Designing a minibinder against the Spo0A C-terminal domain

The target was a Eubacteriales protein containing the C-terminal domain of the sporulation initiation factor Spo0A. The site was a mixed hydrophobic and charged surface of helices and loops, and the binder was a helical protein of 77 residues.

Target sequence: MISTDINYSPAAVRRLLLNLGATPRYIGFDYVIHAINLSMENSQYLLSVTKELYPDVAKKYHTTIYSVERDIRTVITAIWKRNPGLLSQIAGYPLEKKPTVGEFIAIMREYLLYHQETEHLQCPKESSFCSRNTARL

Starting binder: NNEDEDEDEDNLEPILIFFALKRKYLPLFQSGELSQEEAMRLFRRDMRKEADKMSPKNAKRALRIKRAVLRQAAAAQ

Folding the sequences together gives this model.
């Protein structure tokens, strides 16, 4: 019974990152997609990012923990430079400064699990589930 | 004493708890079951309760997030 609550798609993760200004040109683009997917599968990754999350991403891509963290951070820096306002809207709270890698992944996870309104731009009139900014509807 | 560089910290529990409490109380405010004041009071109470269970470093993060949210809500009138 896998579909207990959340259906998320790899395309949704990728599209969100593209909307935020990240592109596949960044080495960390695939790393961060995988990190987000892992965290959605198991929230415990966010309690041990350096000891659990980064090693599993590094293992998948045959690289080092330091490269994973560095390359994801580069993606986040690009996003912060391009779309800090949209990132704050997705986060649901004001971001005082560029989020850390762990913060960013937690923000993406929460949005994708509970606040995916892009597929519901046409969010049915029940705006209570589109609380981020329901300006589109 | 290393300042805010601990934002690269391993443990994101403060953010996860913030998101859980937001999911708990925001719909009740939006449905009208709670007034804004009551929803904010319950949110503050529960954030502090969870922060008391955390390390001092994580508690500071949790309270910082809480403050930012309350300030945004006040400005968004």
């Amino acid at each position: 019974m896998i579909s207990t609550d959340i259906n998320y798609s790899p395309a949704a993760v990728r599209r969100l990152l593209l909307n935020l200004g990240a592109t596949p040109r960044y080495i960390g683009f695939d790393y961060v997609i995988h990190a987000i997917n892992l965290s959605m599968e198991n929230s415990q990754y966010l309690l041990s990012v350096t000891k659990e999350l980064y090693p599993d991403v590094a293992k998948k891509y045959h690289t080092t923990i330091y490269s994973v963290e560095r390359d994801i951070r580069t993606v986040i820096t690009a996003i912060w430079k391009r779309n800090p306002g949209l990132l704050s809207q997705i986060a649901g709270y004001p971001l005082e400064k560029k989020p850390t890698v762990g913060e960013f992944i937690a923000i993406m996870r929460e949005y994708l699990l509970y606040h995916q309104e892009t597929e519901h731009l046409q969010c049915p009139k029940e705006s209570s589930f589109c609380s981020r900014n329901t300006a589109r509807l | 004493n290393n300042e805010d560089e601990d934002e690269d910290e391993d443990n994101l529990e403060p953010i996860l708890i913030f998101f859980a409490l937001k999911r708990k109380y925001l719909p009740l405010f939006q449905s009208g079951e709670l007034s804004q004041e009551e929803a904010m009071r319950l949110f503050r109470r529960d954030m502090r309760k969870e922060a008391d269970k955390m390390s001092p470093k994580n508690a500071k993060r949790a309270l910082r997030i809480k403050r930012a949210v309350l300030r945004q809500a006040a400005a968004a009138q």

All structures and binding effects here were computed estimates that would need experimental confirmation. Each variant was made from, and compared with, the best design so far, called the baseline. Changes always refer to the binder.

The first variant was Ile15Met/Arg48Glu. Ile15, in helix 1, lay against target Glu103, while Arg48, in helix 2, had no steady contact. Predicted affinity increased, and this became the baseline. Met15 reached target Tyr93, Ala106 and Ile107 as well as Glu103, and Glu48 made no lasting contact. The flexible methionine probably filled a hydrophobic patch, although neither change was tested alone.

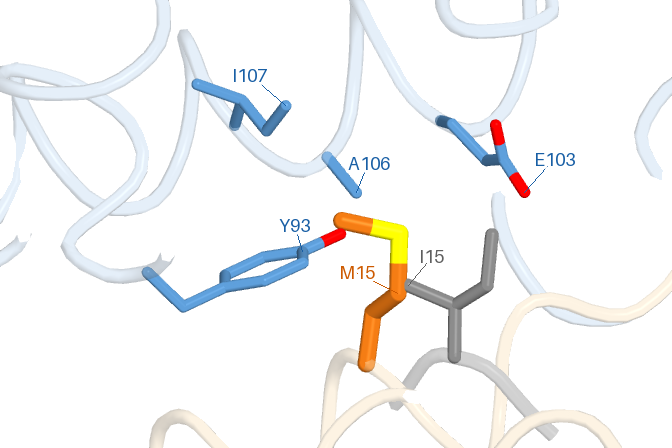
Ile15Met with target Tyr93, Glu103, Ala106 and Ile107, showing the old side chain in gray, the new in orange and target residues in blue. The close-ups each come from a single predicted structure, whose polar contacts are dashed; the discussion ignores those that don't recur across predictions.

Arg23Tyr/Gln72Tyr/Ala73His followed. Arg23, in helix 1, formed a salt bridge with target Glu110 and rested on Tyr114. In helix 3, Gln72 met target Pro94 and Ala73 grazed Ser128. Predicted affinity decreased. Tyr23 only brushed its predecessor's partners, Tyr72 stayed on Pro94, and His73 found no partner. The binder shifted, and its Asp10 lost backbone hydrogen bonds to target Ser48 and Val49. Losing the salt bridge was one plausible cost.

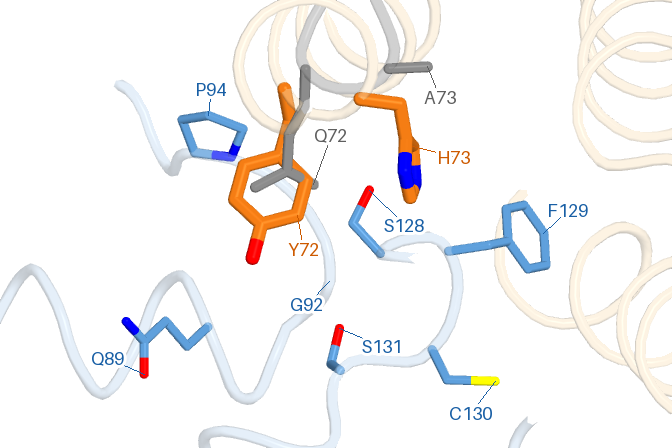
Gln72Tyr and Ala73His near target Pro94, Ser128 and Phe129.

Phe19Asn/Arg23Trp replaced the same arginine and Phe19, which sat in helix 1 against target Ala106, Ile107 and Glu110. There was a large decrease in predicted affinity. The binder could not be placed reliably, so the new contacts were unknown. Removing both hydrophobic packing and a charge pair may have left the helix poorly anchored.

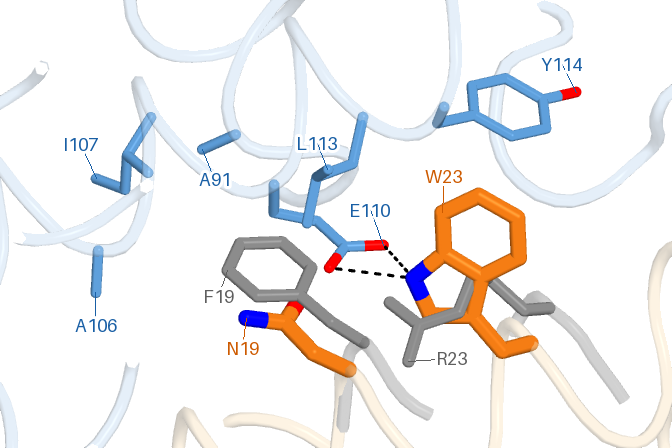
Phe19Asn and Arg23Trp with target Ala106, Ile107, Glu110 and Tyr114.

Glu5Asp/Phe19Val/Gln77Arg paired another substitution of that phenylalanine with changes at two terminal loop residues that had no steady contacts. Predicted affinity decreased sharply, and the binding position was again uncertain. Phe19 was the likeliest cause, as the only interface residue altered.

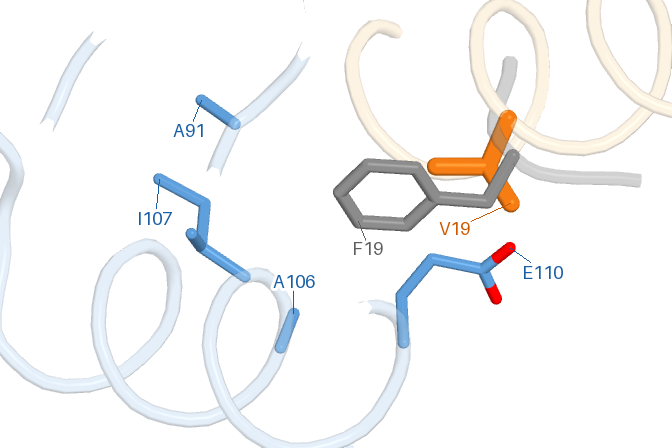
Phe19Val beside target Ala91, Ala106, Ile107 and Glu110.

Phe19Val was then tried alone, removing the ring from target Ala106, Ile107 and Glu110. Predicted affinity again decreased greatly, with no dependable model of the complex. This change was therefore sufficient for the loss. Valine is hydrophobic, but was probably too small to fill the ring's place.

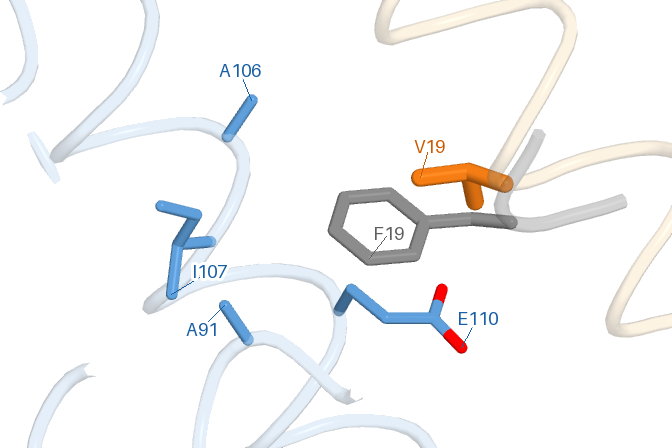
Phe19Val with target Ala106, Ile107 and Glu110.

Lys66Met altered a helix 3 residue with no steady target contact. Predicted affinity increased, and the change was kept. Met66 had no regular partner either, but the binder shifted. Its Lys22 met target His115 and its Arg23 packed against Glu110, while its Asp10 lost backbone bonds to target Ser48 and Val49. The benefit was presumably indirect, and the contacts did not explain it.

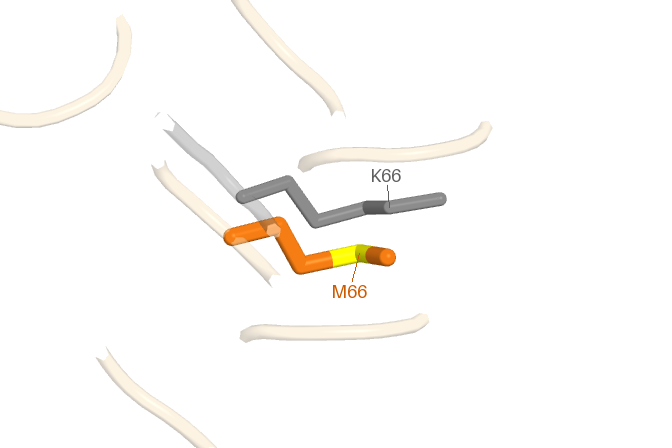
Lys66Met, with no target residue near enough to draw.

Next came Gln30Thr/Val69Leu/Gln72Tyr. Gln30, in helix 1, skimmed the target around Gln122 and Cys130. In helix 3, Val69 touched target Tyr93, and Gln72 touched Pro94 and Ser128. Predicted affinity increased, and all three changes were carried forward. Leu69 spanned target Tyr93 and Leu137, Tyr72 lay on Pro94, and Thr30 grazed Ala135. The binder moved, restoring the backbone bond between its Asp10 and target Val49. Leucine's longer reach may have helped, but no change was isolated.

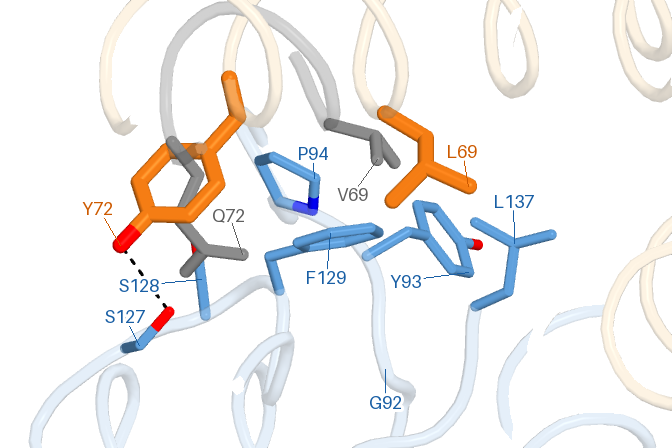
Val69Leu and Gln72Tyr with target Tyr93, Pro94 and Leu137.

In Asn11Ser/Ala68Glu, the old Asn11 rested on target Leu47 from the binder's N-terminal loop, and Ala68, in helix 3, lightly touched Pro94. The result was a large decrease in predicted affinity. Ser11 retained the Leu47 contact, Glu68 approached the like charge of target Glu96, and binder Leu26 left target Ala135 and Leu137. A long, charged side chain may have fitted poorly at 68, though the serine could also have contributed.

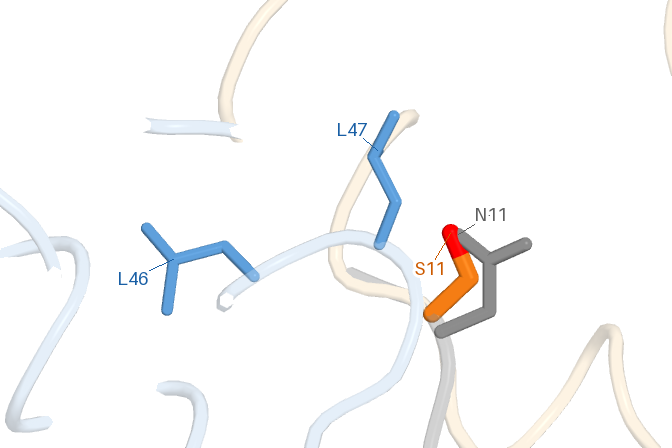
Asn11Ser beside target Leu46 and Leu47.

Leu12Asn/Tyr72Gln changed the loop leucine, which shared a backbone hydrogen bond with target Leu46 and touched Leu46, Gly102 and Glu103, and took the tyrosine off Pro94. Predicted affinity was essentially unchanged, and the baseline stayed. The binder shifted, but Asn12 kept the backbone bond and added another hydrogen bond to the Leu46 backbone, while Gln72 still met Pro94. Polar bonding may have offset the lost hydrophobic packing.

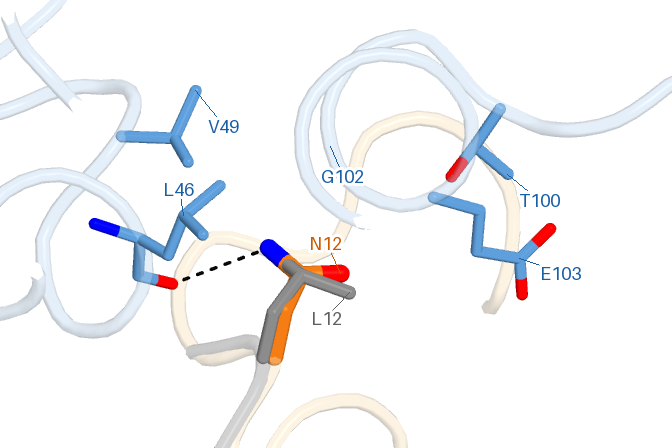
Leu12Asn with target Leu46, Gly102 and Glu103.

Lys22Tyr/Thr30Val/Phe43Leu was next. Lys22, in helix 1, touched target Gly92 and hydrogen-bonded to the backbone of Arg136 and Leu137. Thr30 grazed target Ala135, and Phe43, in helix 2, had no steady contact. Predicted affinity decreased steeply. The binder moved, with Tyr22 and Leu43 meeting target Phe129 and Val30 meeting Leu121, while Met15 lost target Tyr93. These new contacts apparently could not replace the hold on the target's C-terminal tail.

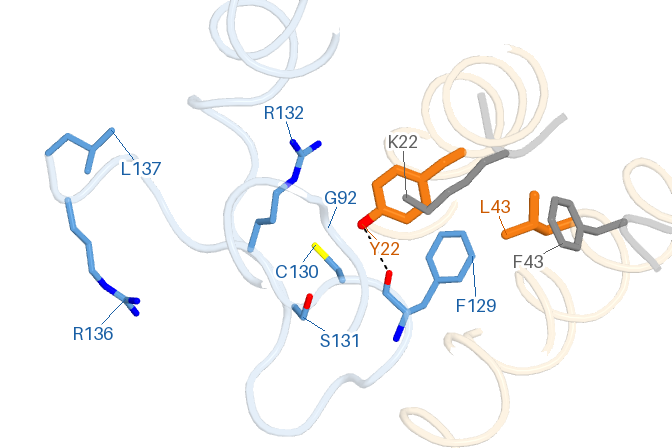
Lys22Tyr and Phe43Leu near target Gly92, Phe129, Arg136 and Leu137.

Tyr25Gln replaced a helix 1 residue that only brushed target Leu137. This brought a decrease in predicted affinity. Gln25 made no steady contact, and in the shifted complex Met15 lost target Tyr93 and Leu26 lost target Ala135 and Leu137. The ring may have supported its neighbours' packing.

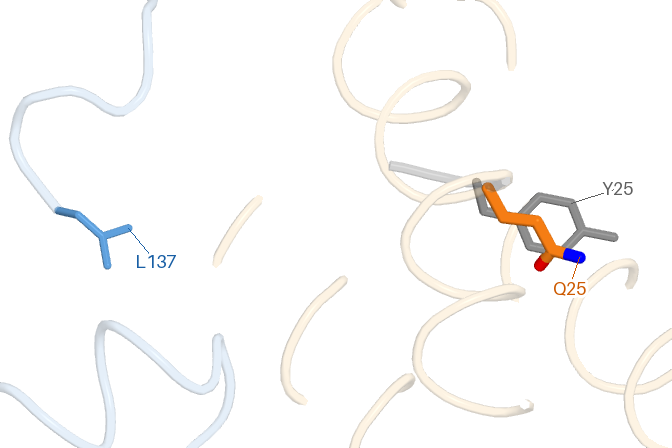
Tyr25Gln beside target Leu137.

Leu21Phe/Ala68Lys changed Leu21, which had no steady contact from helix 1, and the alanine grazing target Pro94. Predicted affinity decreased by a wide margin. Phe21 found no partner, and Lys68 formed a salt bridge with target Glu96. Since variants with either charge at 68 fared badly, size may have mattered more than charge, although both carried a second change.

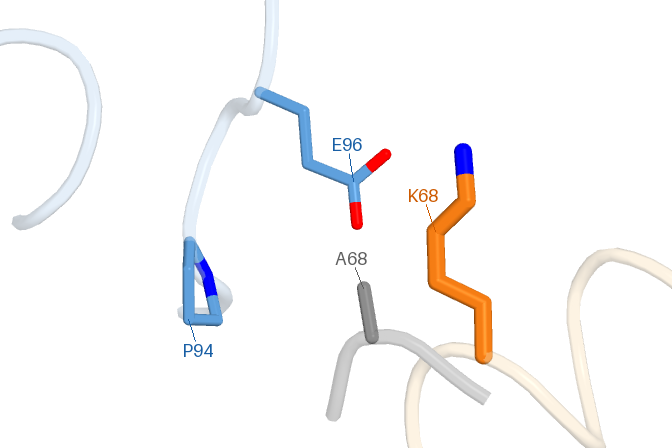
Ala68Lys with target Pro94 and Glu96.

Asn11Trp put a large ring in place of the loop residue resting on target Leu47. A large decrease in predicted affinity followed. Trp11 lay against target Glu103 instead, and as the binder shifted, its Asp10 lost contact with target Ser48 and its hydrogen bonds to Val49. The ring seemed to pull the loop out of register.

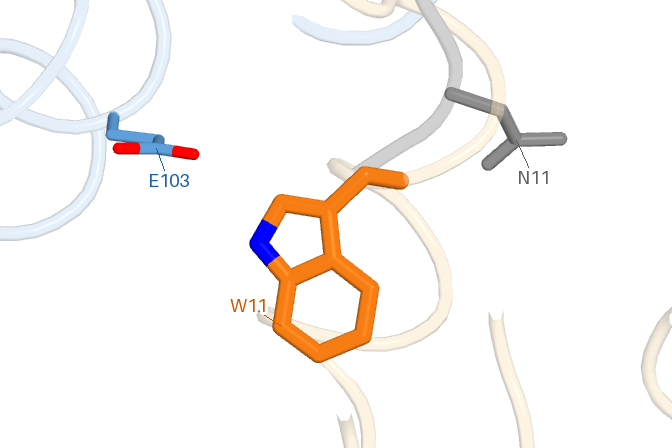
Asn11Trp with target Glu103, the old binder overlaid on the new pose.

Glu7Gln neutralized a loop residue close to the like charge of target Glu103. Predicted affinity decreased. Gln7 had no steady contact, while Leu26 lost target Ala135 and Leu69 lost target Leu137. Relieving repulsion might have been expected to help, and the local contacts did not account for the result.

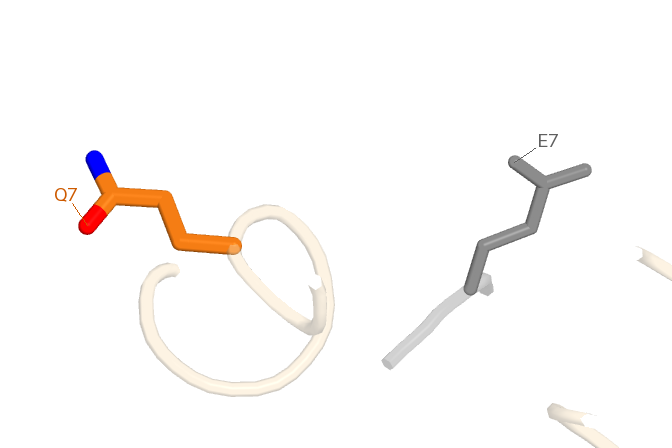
Glu7Gln, with the old binder overlaid on the new pose and no target residue near enough to draw.

In Phe19Asp/Arg64Gln/Leu69Phe, the old Phe19 touched target Tyr93, Ile107 and Glu110. Arg64, in helix 3, formed a salt bridge with target Glu103 near Lys97, and Leu69 spanned target Tyr93 and Leu137. Predicted affinity decreased heavily. Asp19 faced the like charge of Glu110, Gln64 lost the bridge, and Phe69 retained only Tyr93. The binder also shifted. Losing the ring at 19 probably contributed, as in earlier variants.

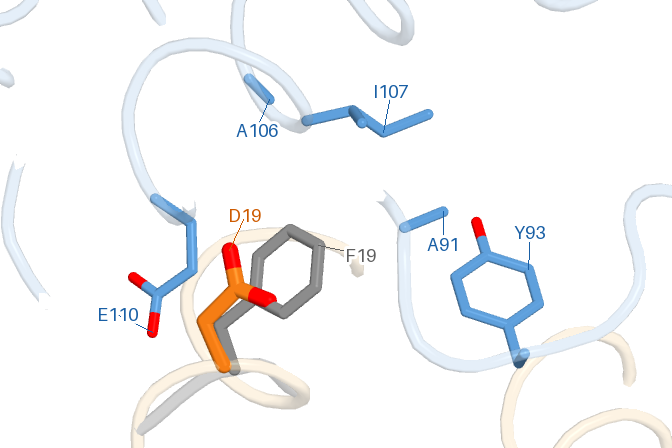
Phe19Asp with target Tyr93, Ala106, Ile107 and Glu110.

Asp10Glu/Leu12Phe/Phe18Lys altered the loop and helix 1. Asp10 hydrogen-bonded to target Val49 and Thr50, Leu12 touched target Leu46, Gly102 and Glu103, and Phe18 lay on Tyr93. The decrease in predicted affinity was large. Glu10 and Phe12 kept their backbone bonds, but Glu10 lost aspartate's other hydrogen bonds. Lys18 hydrogen-bonded to Tyr93, and Met15 left that residue as the binder moved. A looser loop and reduced packing on Tyr93 were both plausible causes.

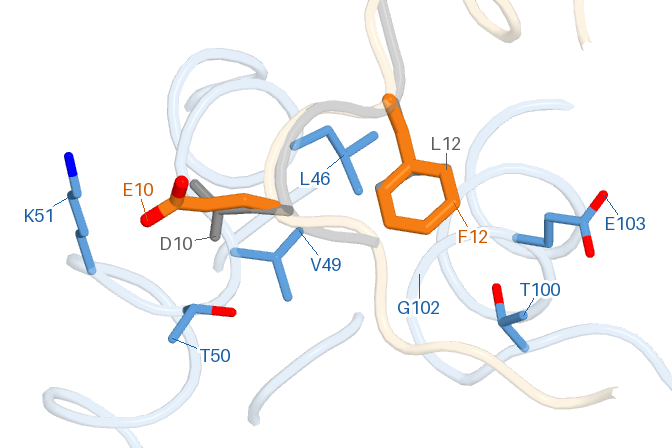
Asp10Glu and Leu12Phe with target Leu46, Val49, Thr50 and Glu103.

The best design carried Ile15Met/Gln30Thr/Arg48Glu/Lys66Met/Val69Leu/Gln72Tyr. Its predicted affinity was far above that of the start, and its interface was modelled with confidence.

Final binder: NNEDEDEDEDNLEPMLIFFALKRKYLPLFTSGELSQEEAMRLFRRDMEKEADKMSPKNAKRALRIMRALLRYAAAAQ

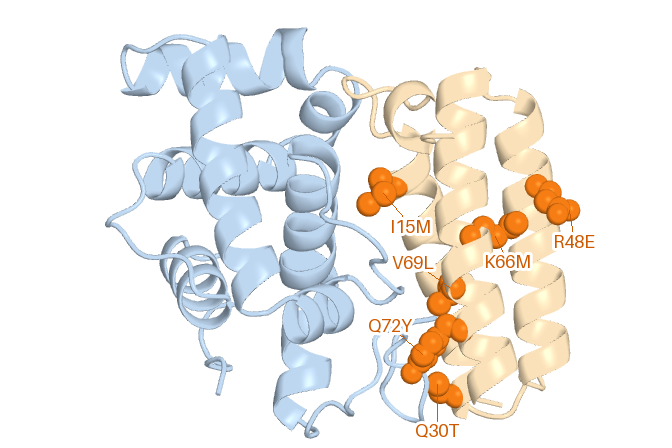
The final complex, with the target pale blue, the binder pale orange and side chains differing from the start as orange spheres.

Overall, the predictions favored hydrophobic coverage of target Tyr93, Ala106 and Ile107 by binder Met15, Phe18, Phe19 and Leu69, with the clearest evidence for a large ring at 19. They also favored a loop bonded to target Leu46, Val49 and Thr50, with aspartate at binder position 10 and asparagine at 11. Positions 12 and 72 accepted polar residues when changed together.

Around this core, the favored binder paired Arg23 with target Glu110, Arg61 and Arg64 with Glu103, and Arg71 with Glu96. Its Lys22 and Leu26 held the target's tail, with Tyr25 alongside, and Met66 helped without a steady contact. The predictions argued against smaller or polar residues at 19, tryptophan at 11, glutamine at 7 or 25 and, less certainly, long charged side chains at 68.